A nanobody against a bacterial winged helix DNA-binding protein

Picture a histidine on a loop, a polar ring beside a stretch of helices rich in leucine, valine and other oily side chains. That is our site, on a bacterial winged helix DNA-binding domain-containing protein, and our binder is a nanobody. Every structure and every effect on binding here is computed, with nothing measured.

Here is the target: MTPDGFDELIHPSTRLSLMATLAAADWAEFAYLKEQLGLSDSALSKQLSTLEDAGYLTTDRQATGRRRTVRAQLTDRGRNAFAGHMAALQAIVAQSLAK

And here is the starting nanobody: QLQLQESGPGLVKPSETLSLTCTVSGGSVSDGDYLWGWIRQPPGKGLEWIGHIFLNHLTSYNPSLENRVTISVDTSKNQFSLKLSSVTAADTAVYYCARWRIYDEDGSGAEEIYRGQGTLVTVSS

The predicted pose of the binder on its target:
């Protein structure tokens, strides 16, 4: 039985790290996220698309061609979901100390 | 082979700050698969979770302690620390540093704990 707020979409360690990185900032560029997470372009793109489809973040893309600039930002729903998931992990950790 | 080693004073005076360090060997405190943190066992009682830190900066603390506790990381030394301010005799306990796995393919991740040997801290004048 998982605690209230446990979010299976956020729980995988790569998506959890991505959410945590964005939660610490107002927004972050693709290049920064890629460096911090050690991901390939395609892997990061898949992670961002998954979270954007869930409504947890938005991306802002520059389509004009001189430079590809993508930045990501958590939505209010995404920030709340992340906070709820971290609280659920806290509850599971506390329960790990019980017999 | 992973080792967690607690260090710090074993005697702290009331109202002062308890300060402990955990040195990690055989692993990295920066590993995003794990939570790193502290638990304690007061005399005659069960284990109590104090708090943990994720990705070197995301802290979660036991609500009963949260206004007195700080957990931080020194990545250059592969260490993490506990500061517990304004201690009283109720804070006398064996303190353990610990690691929890966040993600595990068989579903047992967050319940899996690895802890050090523990260090007794006595709060006494």
């Amino acid at each position: 039985m998982t605690p209230d707020g446990f979010d299976e979409l956020i729980h995988p360690s790569t998506r959890l790290s991505l959410m945590a990185t964005l939660a610490a900032a107002d927004w972050a560029e693709f290049a920064y996220l890629k460096e911090q997470l050690g991901l390939s372009d395609s892997a990061l793109s898949k992670q961002l698309s998954t979270l954007e489809d869930a409504g947890y973040l938005t991306t802002d893309r520059q389509a004009t061609g001189r430079r590809r600039t993508v930045r990501a930002q958590l939505t209010d729903r995404g920030r709340n979901a992340f906070a709820g998931h971290m609280a659920a992990l806290q509850a599971i950790v506390a329960q790990s100390l019980a017999k | 082979q992973l080792q967690l080693q607690e260090s710090g004073p074993g005697l702290v005076k009331p109202s002062e700050t308890l300060s402990l360090t955990c040195t990690v060997s055989g692993g990295s405190v920066s590993d995003g698969d794990y939570l790193w943190g502290w638990i304690r066992q007061p005399p005659g009682k069960g284990l109590e979770w104090i708090g943990h830190i994720f990705l070197n900066h995301l802290t979660s603390y036991n609500p009963s302690l949260e206004n007195r506790v700080t957990i931080s990381v020194d990545t250059s030394k592969n260490q993490f620390s506990l500061k517990l301010s304004s201690v009283t005799a109720a804070d006398t306990a064996v303190y353990y540093c610990a690691r929890w796995r966040i993600y595990d393919e068989d579903g047992s991740g967050a319940e899996e704990i690895y802890r050090g040997q523990g260090t007794l801290v006595t709060v006494s004048s």

Numbering runs sequentially along each chain, without an antibody scheme. Of the binder's three variable loops, CDR2 lies against target Leu16, Ser17 and Ala20, while CDR3 spans from that histidine, target His11, to the helix bearing Val93 and Ser96. The binder's framework also rests on that helix. Each variant is made from the running best, initially this design.

We begin with I102N in CDR3, which reduces predicted binding. Binder Ile102 nestles against target His11 and Leu89, and its backbone hydrogen-bonds to His11. With asparagine, the binder cannot be placed reliably. The two side chains are similar in size, so polarity is the likely problem.

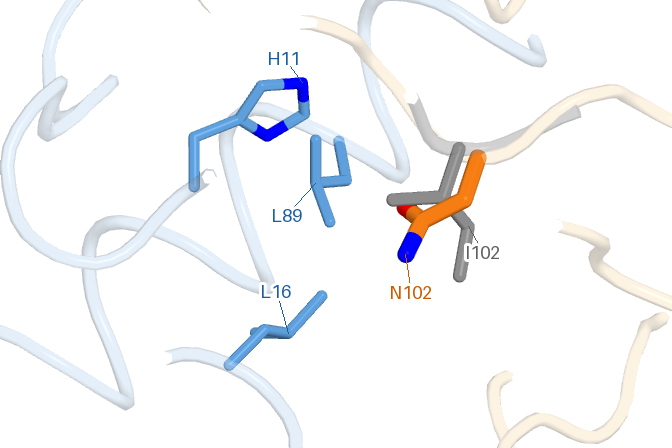
I102N beside target His11, Leu16 and Leu89, with the old side chain gray, the new one orange and target residues blue. The close-ups each come from a single predicted structure, whose polar contacts are dashed; the text goes by what most predictions agree on, which may be fewer bonds.

Pairing F54K in CDR2 with Y103W in CDR3 also reduces predicted binding. Binder Phe54 normally meets target Leu16, and binder Tyr103 meets target His11, but this variant's pose is uncertain. A charge beside leucine or a bulkier ring beside histidine could be responsible.

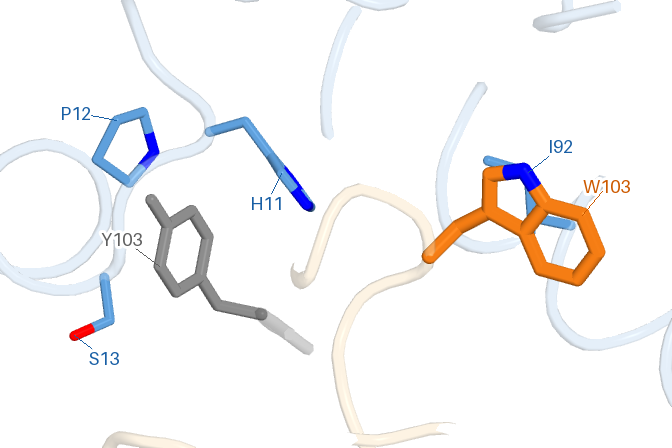
Y103W, laid onto the earlier pose, near target His11, Pro12, Ser13 and Ile92.

With W100M in CDR3, predicted binding is reduced. Binder Trp100 does two jobs, covering target Val93 and hydrogen-bonding to target Ser96. Methionine yields no dependable pose, perhaps because it has neither the broad ring nor its hydrogen-bond donor.

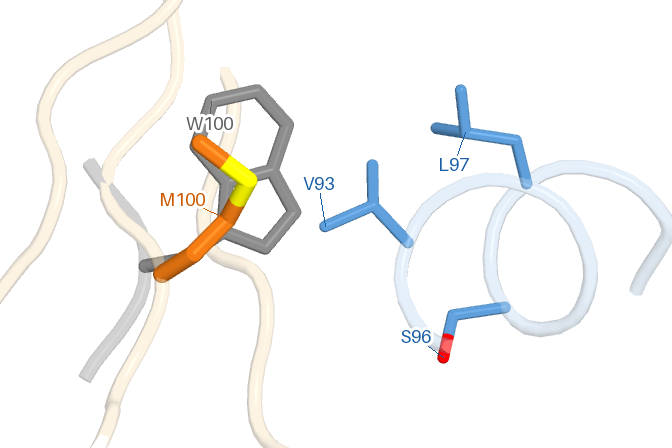
W100M beside target Val93, Ser96 and Leu97.

Now take F54W by itself: predicted binding is reduced. The phenyl ring against target Leu16 becomes a larger double ring, and the binder's placement turns doubtful. Since both residues are aromatic, we may suspect limited room.

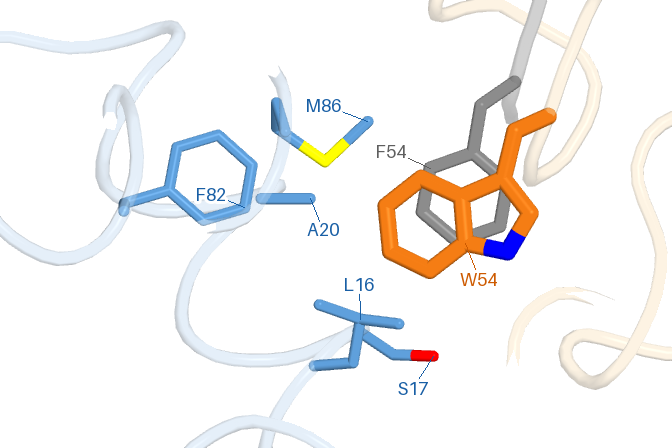
F54W among target Leu16, Ser17, Ala20, Phe82 and Met86.

Combining L35V in CDR1 with Y103L reduces predicted binding. Binder Leu35 only grazes target Val93, while binder Tyr103 leans on target His11. Losing that ring may matter, but with two substitutions and no trustworthy pose, the cause stays open.

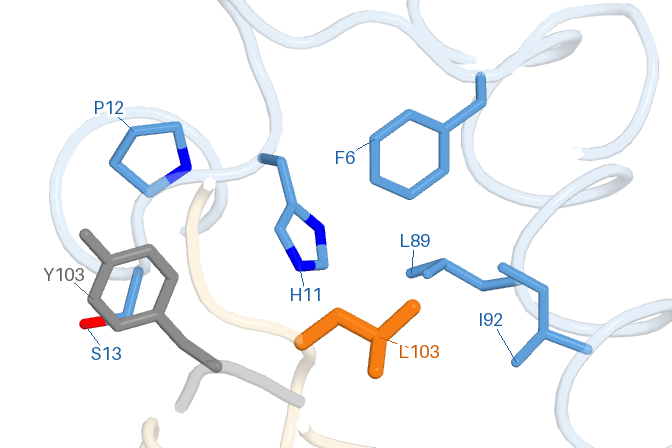
Y103L, laid onto the earlier pose, near target Phe6, His11, Pro12 and Ser13.

H57L, in CDR2, leaves predicted binding essentially unchanged. The histidine skims target Ala20 and Ala24, whereas leucine settles against target Ser17, and neighboring binder Leu58 picks up target Met86. New contacts need not bring a net gain, and the substitution is not kept.

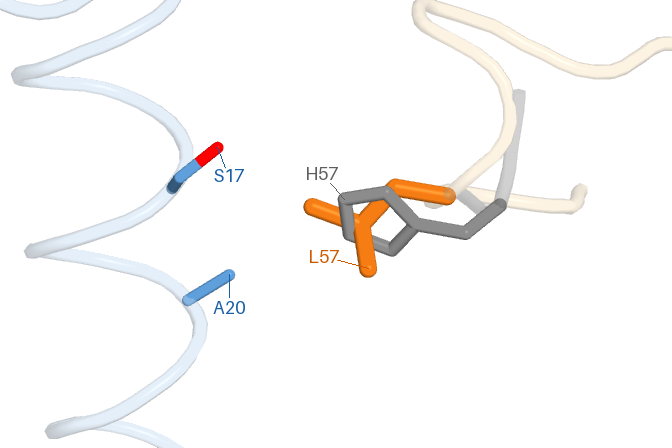
H57L near target Ser17 and Ala20, with the old binder laid onto the new pose.

In the same loop, L55S reduces predicted binding. Binder Leu55 sits against target Ser17, and the variant has no clear pose. Although that partner is polar, leucine's bulk seems more useful here than a small hydroxyl group.

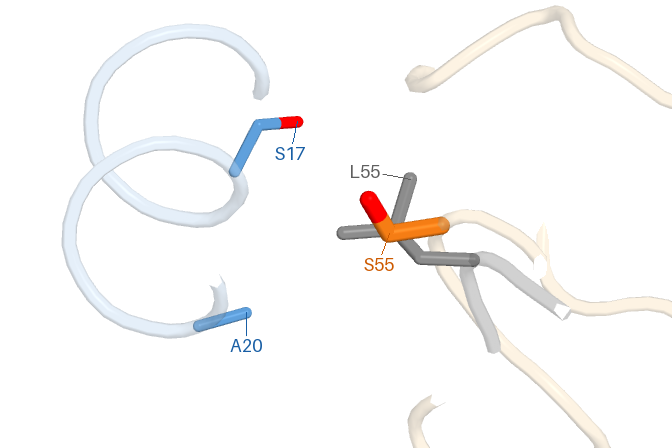
L55S beside target Ser17 and Ala20.

Next come E111S and I113F in CDR3, and predicted binding is about the same. Binder Glu111 brushes target Ile92 and Ser96, and serine is just as peripheral, near target Ser96 and Lys99. Phenylalanine turns a glancing contact with target Leu97 into packing against Ser96 and Leu97, yet the pair brings no evident benefit.

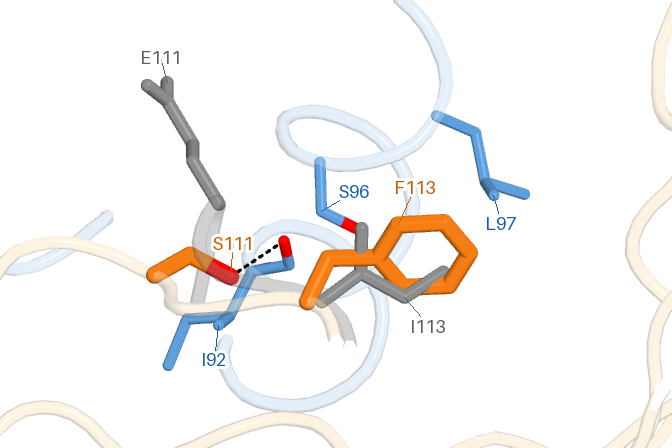
E111S and I113F near target Ile92, Ser96 and Leu97, with the old binder laid onto the new pose.

For N56P in CDR2, predicted binding is roughly unchanged. Binder Asn56 has no consistent partner on the target, so there may be little to lose. The proline variant's pose is unreliable, however, so its apparent tolerance deserves caution.

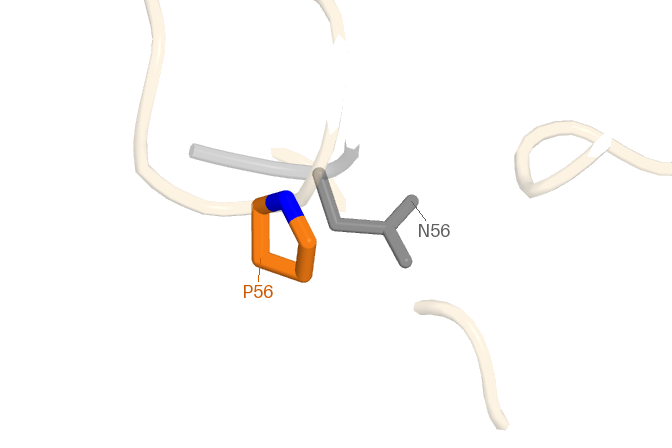
N56P, laid onto the earlier pose, with no target residue close enough to draw.

W100Q reduces predicted binding. Glutamine can donate a hydrogen bond, as tryptophan does to target Ser96, yet no convincing pose emerges. Taken with methionine, this suggests that the flat ring over target Val93 supplies something that neither flexible replacement can.

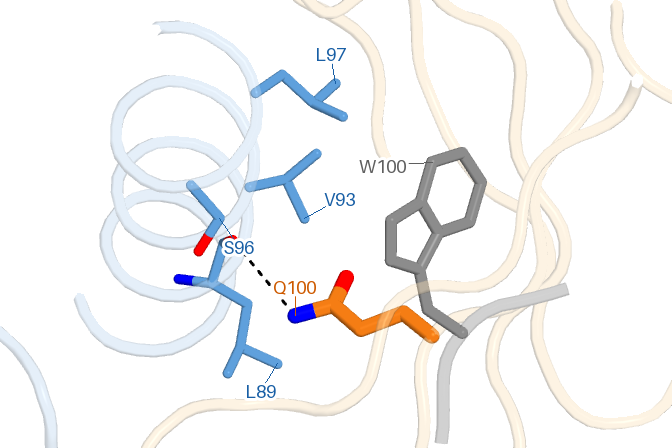
W100Q beside target Leu89, Val93, Ser96 and Leu97.

Putting S60A in CDR2 together with I113F leaves predicted binding much as it was. Binder position 60 only brushes target Gln90 either way, and the phenylalanine again lies on target Ser96 and Leu97. That extra packing pays off in neither pairing, and the start remains the running best.

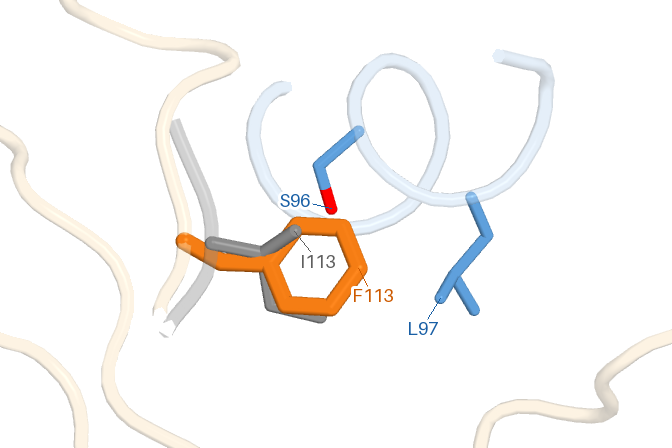
I113F near target Ser96 and Leu97, with the old binder laid onto the new pose.

With F54I in CDR2 and D104L in CDR3, predicted binding is greatly improved. Where phenylalanine presses on target Leu16, isoleucine lightly touches Leu16, Met86 and Leu89. Binder Asp104 has no stable contact, but leucine there reaches target Phe6. Elsewhere, binder Ile102 and Glu111 gain packing against target Ile92, and the backbone of binder Gly107 hydrogen-bonds to target Thr2.

Less bulk at 54 may let the loops settle, and a hydrocarbon at 104 plausibly suits an aromatic partner better than a charge does. We cannot divide the credit, and both substitutions go forward in the new running best.

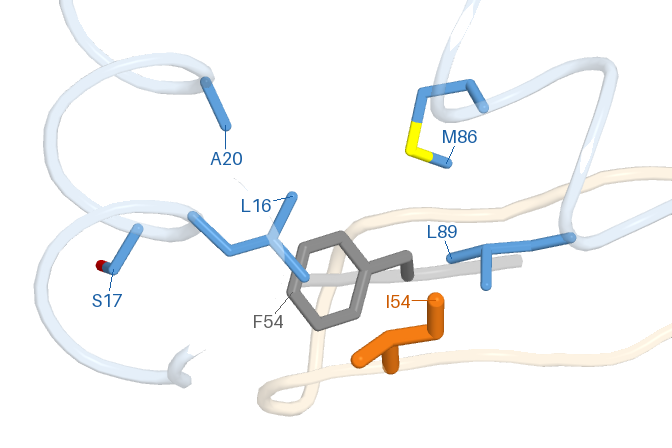
F54I among target Leu16, Ser17, Ala20, Met86 and Leu89.

On this background, W100M with I102L sharply reduces predicted binding. In the running best, binder Ile102 fits among target Phe6, Leu89 and Ile92 and keeps its backbone bond to His11, while binder Trp100 holds target Val93 and Ser96. The variant cannot be positioned with confidence. Leucine's different branching may hurt, but W100M is already unfavorable alone.

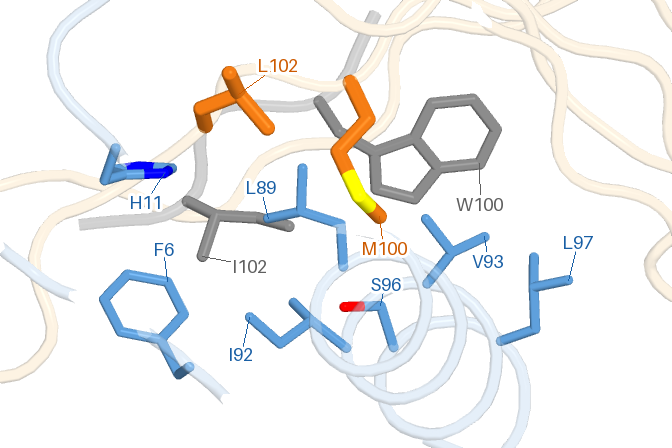
W100M and I102L with target Phe6, His11, Leu89, Ile92, Val93 and Ser96.

G32D in CDR1 and Y61W in CDR2 together reduce predicted binding by a large margin. Aspartate makes fuller contact with target Ser13 than glycine does, while tryptophan loses tyrosine's faint touch on target Gln90. Farther away, binder Ile102 loses its backbone bond to target His11, and binder Glu111 its packing against target Ile92. One or both substitutions may therefore disturb how CDR3 sits.

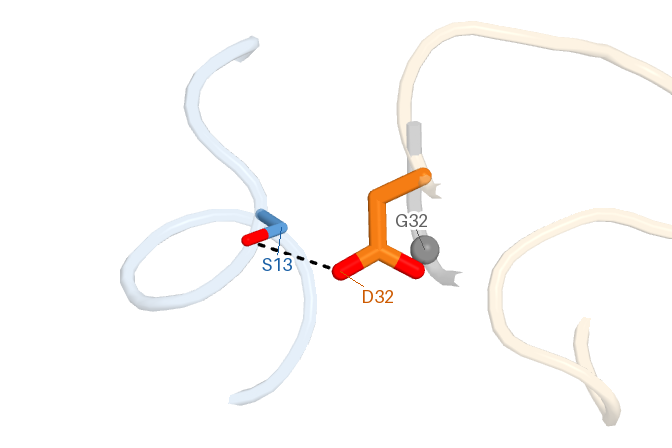
G32D beside target Ser13.

After L58G in CDR2, predicted binding is greatly reduced. Binder Leu58 bridges target Leu16, Ala20 and Met86. Glycine has no side chain, so it probably leaves this hydrophobic patch uncovered, and the pose becomes uncertain.

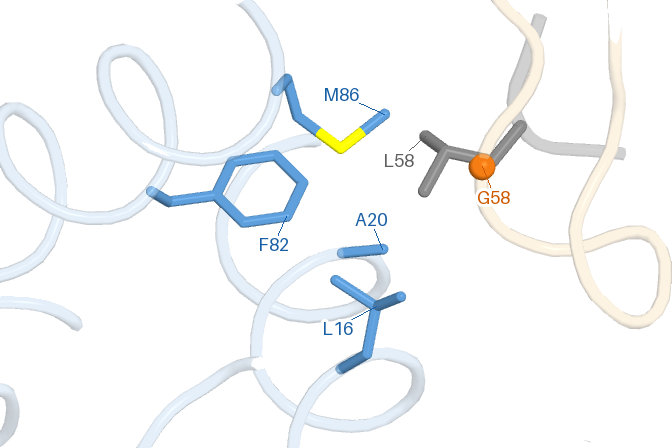
L58G among target Leu16, Ala20, Phe82 and Met86.

E111V in CDR3 improves predicted binding and is kept. In the running best, glutamate lies against target Ile92 and Ser96 and forms a salt bridge with target Lys99. Valine retains the packing and gives up the bridge. A compact nonpolar group may suit Ile92 better, and exposed salt bridges often contribute little. The earlier serine, tried in a pair on another background, offers no comparable hydrophobic surface.

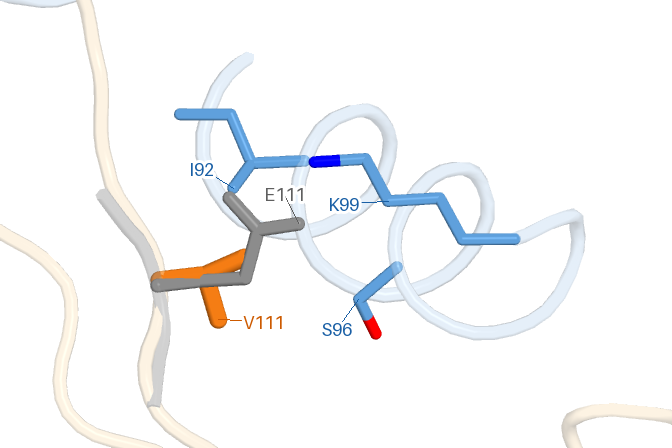
E111V beside target Ile92, Ser96 and Lys99.

The best design overall thus carries F54I, D104L and E111V. Its modelled interface is confident, and its predicted binding is greatly improved over the start.

Here is its sequence: QLQLQESGPGLVKPSETLSLTCTVSGGSVSDGDYLWGWIRQPPGKGLEWIGHIILNHLTSYNPSLENRVTISVDTSKNQFSLKLSSVTAADTAVYYCARWRIYLEDGSGAVEIYRGQGTLVTVSS

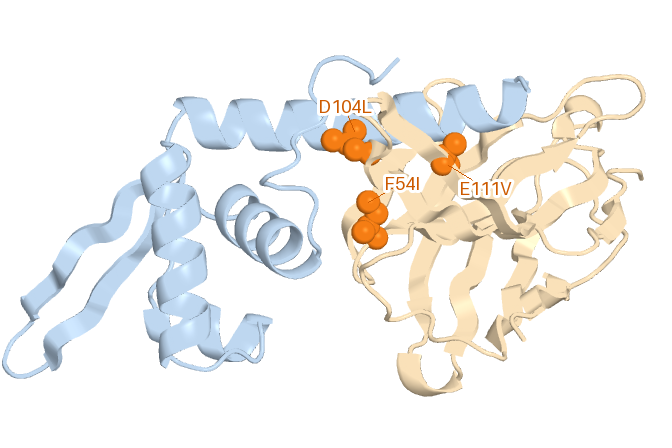
The whole final complex, with the target pale blue, the binder pale orange and the side chains from F54I, D104L and E111V as orange spheres.

So what does this target want? The predictions favor hydrophobic side chains of fitting size, supported by a few hydrogen bonds. In CDR3, that means Trp100 over target Val93 and Ser96, Ile102 beside target His11 and Leu89, and valine at 111 against target Ile92. In CDR2, it means leucines at 55 and 58, covering the surface around target Leu16 and Ala20. Isoleucine at 54 and leucine at 104 are favored as a pair, facing target Met86 and Phe6 respectively. Binder Ile39, Leu47, Trp49 and His52 complete the interface along target Gln90, Val93 and Leu97, though no variant tests them.

The predictions argue against enlarging binder position 54, stripping the leucines at 55 or 58, removing the ring at 100, making 102 polar, or disturbing that residue's backbone bond to the target's histidine.